Biochemist: The target is a DUF3240 domain-containing protein from a Gemmatimonadota bacterium.

Target sequence: MRLLLLFIHRQDLIDEALEALVEMEITDATVFEGTPMERILADEVPIFAGLWQSHGEAEGQTRLVMATVAETALEGLVSLLGDVGVDLGNSDIARLLTIPIDCHRPAGN

Starting minibinder: MPMSRAKKKRFVERLIRLSYRRAGKSLAALDGIDFQSMSDEDVVNFVLRNVSSPSVYRVTRELLLN

Structural biologist: The structures and binding effects here may be plausible, but all are computed rather than measured.

Biochemist: Is Ser53Arg in the binder favourable or unfavourable for binding?

Structural biologist: Favourable, in the prediction. Ser53, in a loop, hydrogen-bonds to the target's Glu25. Arginine forms salt bridges with both Glu23 and Glu25, lies against Glu23 and hydrogen-bonds to its backbone. A long, positive side chain probably suits this acidic patch. The binder's Ser55 also gains contact with the target's Val22, while the binder's Arg22 trades its hydrogen bond to the Glu23 backbone for packing. This design becomes the reference.

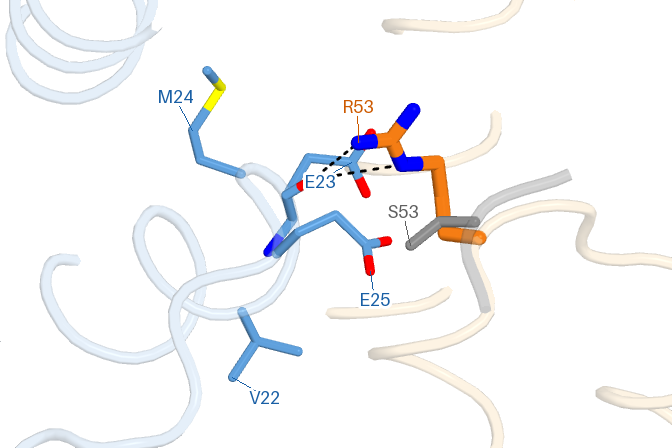
Ser53Arg is shown with target residues Val22 to Glu25, the old side chain gray, the new one orange and the target's residues blue. Throughout, dashed lines are the polar contacts of just the one model drawn; the description keeps to bonds found in a majority of the models.

Biochemist: Does Leu18Ala favour or disfavour binding?

Structural biologist: It is predicted to disfavour binding strongly, leaving no reliable bound arrangement. The binder's Leu18, in helix 1, rests against the target's Glu19, Glu23, Leu80 and Val84. Alanine is probably too short to fill that partly hydrophobic site.

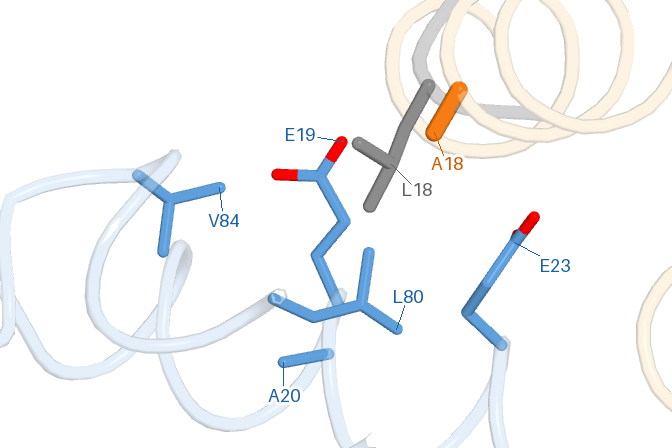
Leu18Ala is shown with the target's Glu19, Glu23, Leu80 and Val84.

Biochemist: What does Met1Arg do to affinity?

Structural biologist: It lowers predicted affinity sharply, and the binder's placement becomes uncertain. Met1, at the binder's N-terminus, has no consistent contact with the target, so the interface doesn't explain this.

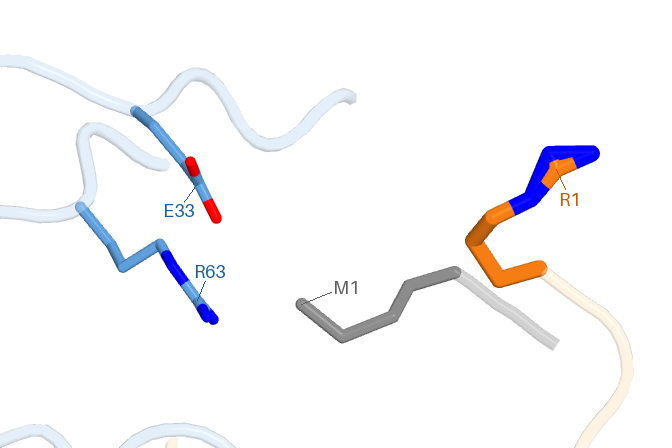
Met1Arg is overlaid on the reference pose, with the target's Glu33 and Arg63.

Biochemist: Does the variant with both Lys7Phe and Pro54Glu gain or lose affinity?

Structural biologist: It loses a great deal in the model, with no convincing complex. Lys7 in helix 1 only grazes the target's Asp15, as Pro54 in helix 4 does Glu25. Removing a positive charge and adding a negative one could both be unwelcome near acidic residues, but their effects can't be separated.

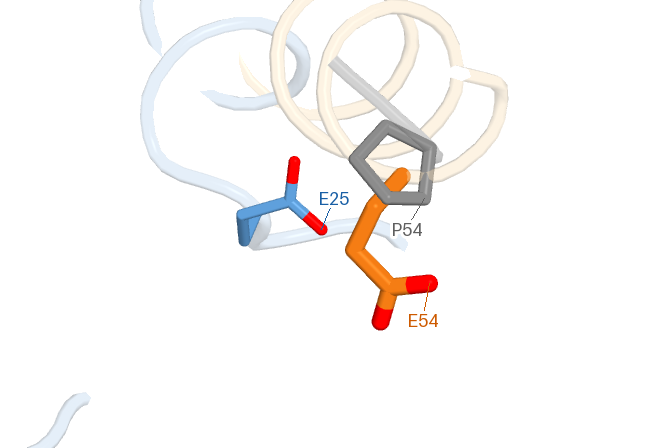
Pro54Glu is overlaid on the reference pose, with the target's Glu25.

Biochemist: Would you class Thr60Ala as affinity-enhancing, affinity-reducing or neutral?

Structural biologist: Strongly affinity-reducing, as computed, with no dependable docking. Thr60 sits in the binder's helix 4 and makes no lasting target contact, so the cause is unclear.

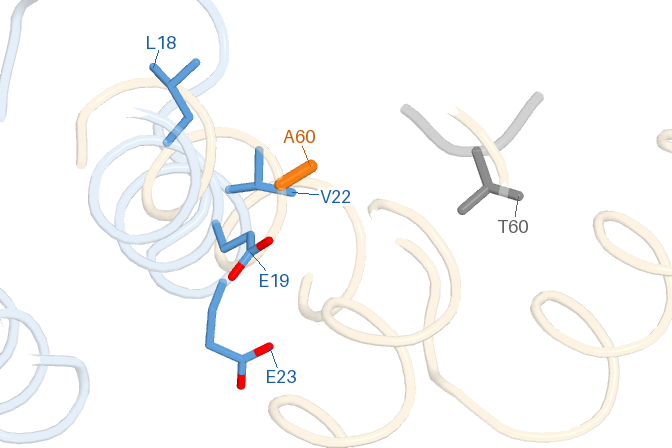
Thr60Ala is overlaid on the reference pose, with the target's Leu18, Glu19, Val22 and Glu23.

Biochemist: Is Ser55Arg favourable or unfavourable?

Structural biologist: Very unfavourable; the prediction no longer settles on a binding mode. Ser55, in helix 4, nestles against the target's Val22 and Glu25. It hydrogen-bonds to the Val22 backbone, and to Glu25 through both its side chain and its backbone. Despite the attractive charge, arginine probably can't reproduce that close polar fit.

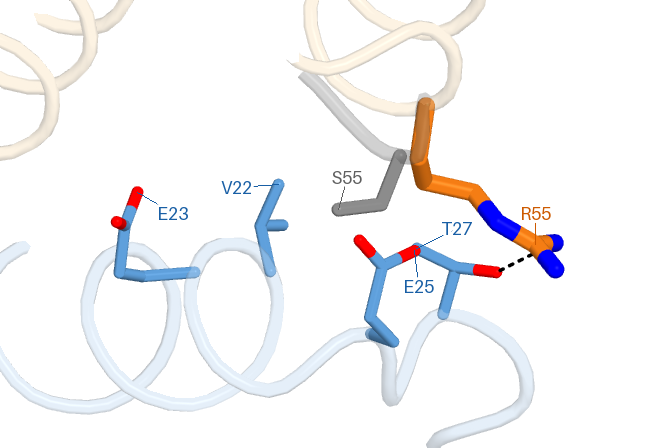
Ser55Arg is shown with the target's Val22, Glu23, Glu25 and Thr27.

Biochemist: Do Arg14Asp and Leu18Met together favour or disfavour binding?

Structural biologist: They favour it in the model. Both lie in helix 1. Arg14 makes salt bridges with the target's Glu16 and Glu19; aspartate gives these up and still touches Glu19, putting like charges together. Met18 keeps the contacts with Glu19, Glu23 and Leu80, adds Ala20 and loses Val84. Flexible methionine may fit well enough to offset the repulsion, but neither mutation can be credited alone. Both enter the reference, alongside Arg53.

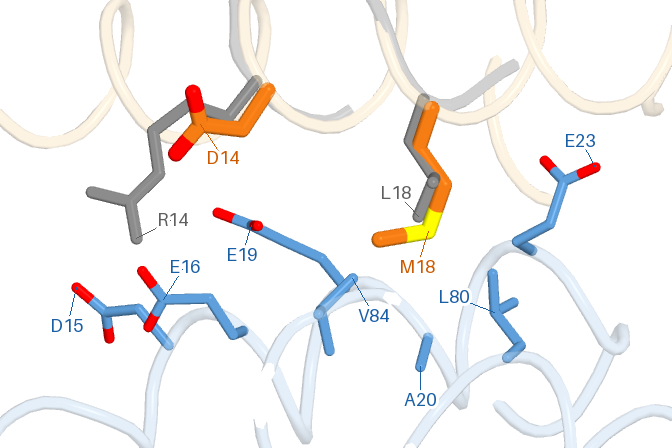
Arg14Asp and Leu18Met are shown with target residues including Glu16, Glu19, Ala20 and Leu80.

Biochemist: What does Arg21Val do to affinity?

Structural biologist: Nothing meaningful; predicted affinity holds steady. Arg21, in helix 1, only brushes the target's Asp83 and Val84 here, so valine's lack of steady contact seems to cost little. The reference keeps arginine.

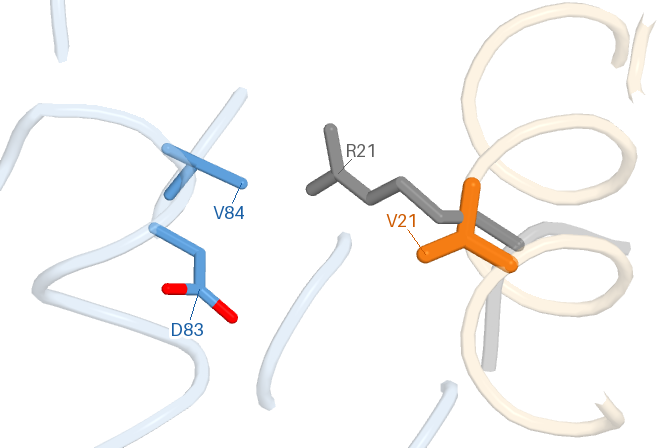
Arg21Val is shown with the target's Asp83 and Val84.

Biochemist: Does the Met18Ala variant gain or lose affinity?

Structural biologist: It is expected to lose heavily, and has no well-defined position on the target. Alanine can hardly replace methionine's reach across the target's Glu19, Ala20, Glu23 and Leu80. Together with Leu18Ala, this suggests that the position needs hydrophobic bulk.

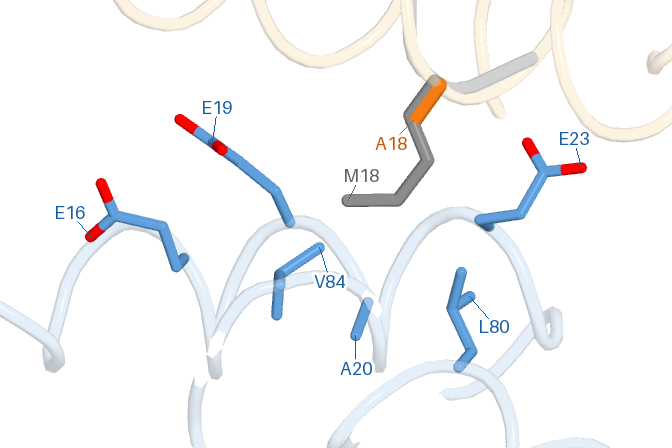
Met18Ala is overlaid on the reference pose, with the target's Glu19, Ala20, Glu23 and Leu80.

Biochemist: Is Ser55Ala enhancing, reducing or neutral?

Structural biologist: Markedly affinity-reducing in the prediction, which yields no trustworthy complex. Alanine is small but lacks the hydroxyl that serine offers beside the target's Val22 and Glu25. With arginine also faring badly, I infer that hydrogen bonding at short range matters here, and smallness alone isn't enough.

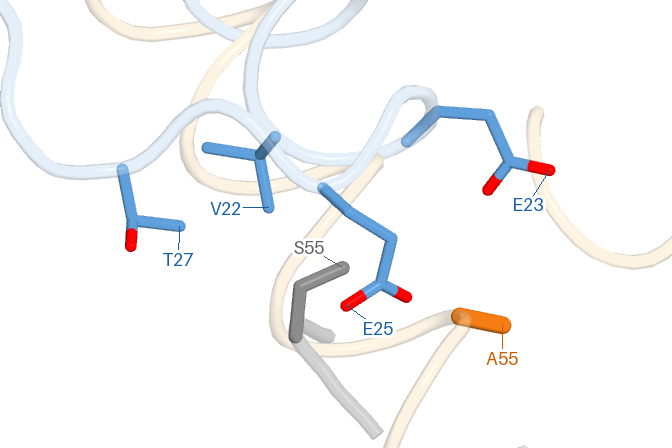
Ser55Ala is overlaid on the reference pose, with the target's Val22, Glu23, Glu25 and Thr27.

Biochemist: Is Leu15Ala favourable or unfavourable?

Structural biologist: It is computed to be highly unfavourable, leaving the docking unresolved. The binder's Leu15, in helix 1, covers the target's Glu19 and Val22. Trimming it probably removes nonpolar packing against the valine and the glutamate's carbon chain.

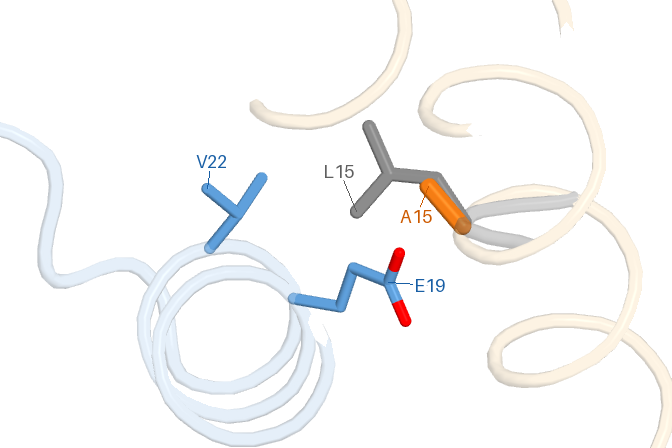
Leu15Ala is overlaid on the reference pose, with the target's Glu19 and Val22.

Biochemist: Does Asp14Gly favour or disfavour binding?

Structural biologist: It favours binding, according to the model. Aspartate holds a negative charge against the target's Glu19, whereas glycine scarcely meets that residue. Relief of repulsion may outweigh glycine's usual cost in a helix. The binder's Met18 and Arg21 now pack against the target's Val84, and Arg22 regains its hydrogen bond to the Glu23 backbone, though Ser55's backbone loses its bond to Glu25. Gly14 joins the reference.

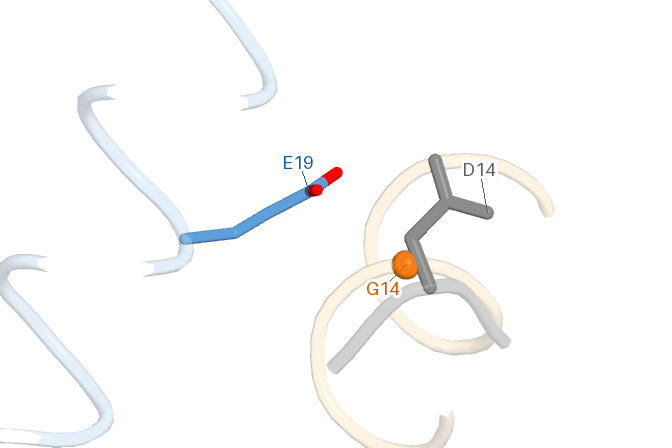
Asp14Gly is shown with the target's Glu19.

Biochemist: With Gly14 in place, what does Ser55Ala do to affinity?

Structural biologist: It again lowers predicted affinity steeply, with no credible bound orientation. Serine in this reference still hydrogen-bonds to the target's Glu25 and the Val22 backbone, so the hydroxyl appears important in both backgrounds.

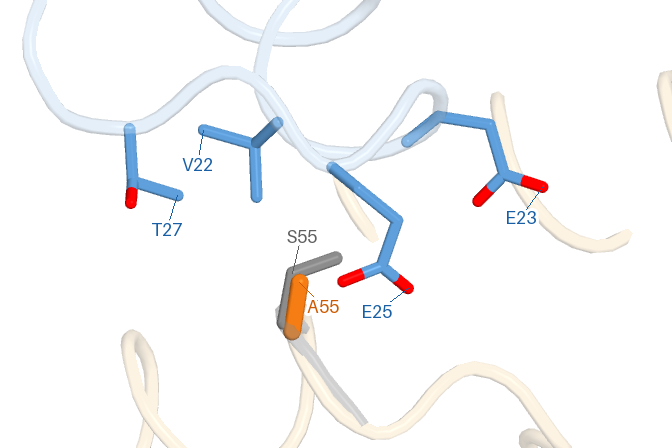
Ser55Ala is overlaid on the Gly14 reference pose, with the target's Val22, Glu23, Glu25 and Thr27.

Biochemist: Does the Glu13Lys variant gain or lose affinity?

Structural biologist: It suffers a large computed loss, and the complex becomes doubtful. Glu13, in helix 1, doesn't steadily touch the target, so contacts offer no explanation. Adding positive charge is no general recipe, even for this acidic surface.

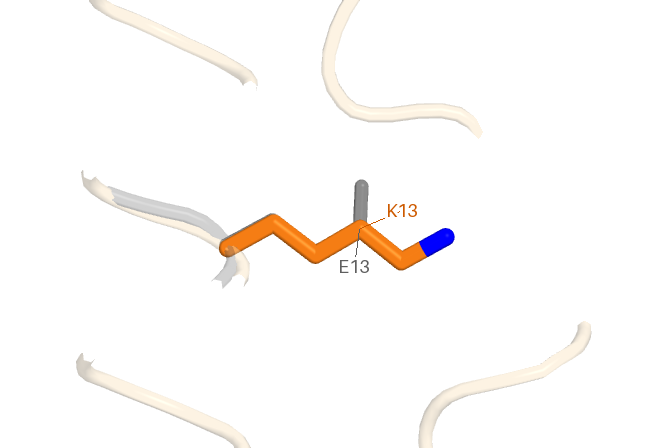
Glu13Lys is overlaid on the reference pose, with no target residue near enough to draw.

Biochemist: How would you classify Arg21Val in the Gly14 background?

Structural biologist: Affinity-reducing, in the prediction. Arg21 now lies against the target's Asp83 and Val84, contacts that valine doesn't maintain, and the binder's Arg22 also loses its hydrogen bond to the Glu23 backbone. The same mutation was neutral earlier, probably because arginine then had less contact to lose.

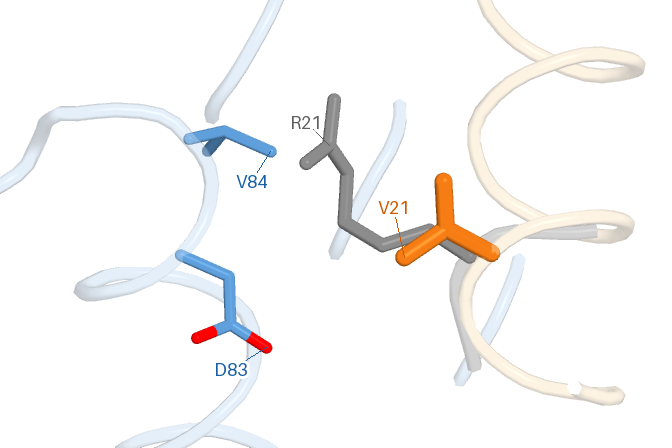
Arg21Val in the Gly14 background is shown with the target's Asp83 and Val84.

Biochemist: Is Met1His favourable or unfavourable?

Structural biologist: Neither; it looks neutral in the model. Neither residue makes persistent contact with the target. Methionine therefore seems replaceable, and the Met1Arg result remains unexplained. The reference is unchanged.

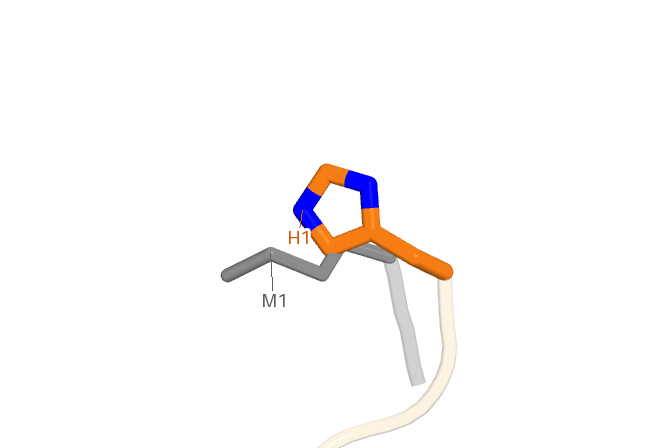
Met1His is shown with no target residue near enough to draw.

Biochemist: Which design is best overall?

Structural biologist: The one carrying Arg14Gly, Leu18Met and Ser53Arg relative to the start. It is predicted to bind far better than the starting design, with a confidently modelled interface.

Its sequence: MPMSRAKKKRFVEGLIRMSYRRAGKSLAALDGIDFQSMSDEDVVNFVLRNVSRPSVYRVTRELLLN

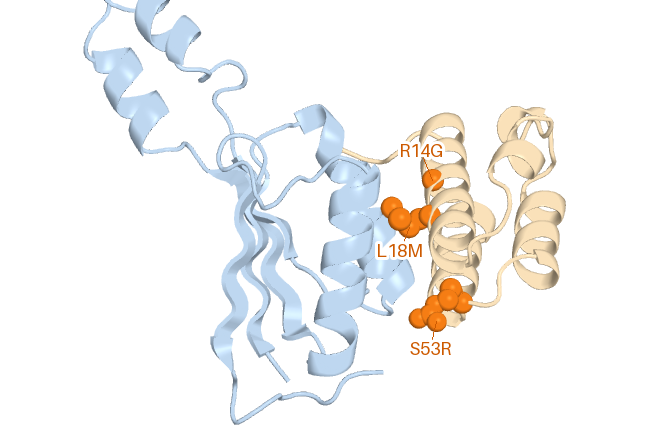
The whole final complex has the target pale blue, the binder pale orange and the positions changed from the start as orange spheres.

Biochemist: What does this target want from a binder?

Structural biologist: The predictions favour hydrophobic packing bordered by polar and positive groups. In the binder's helix 1, they favour leucine at 15, over the target's Glu19 and Val22, and methionine or leucine at 18, reaching toward Leu80 and Val84. The binder's Phe11 covers the target's Asp15, Leu18 and Glu19, and its Val59 meets Val22, though neither is varied here.

For the target's Glu23 and Glu25, they favour arginine at binder position 53 and serine at 55, which also bonds to the Val22 backbone. The binder's Ser19 and Arg22, both untested, engage Glu23 too. Arg21 is worth keeping where it packs against the target's Asp83 and Val84.

They argue against alanine at binder positions 15, 18 or 55, arginine at 55, and aspartate at 14, where glycine does better beside the target's Glu19. They also warn against assuming that residues without target contacts are free to change, given Met1Arg, Glu13Lys and Thr60Ala.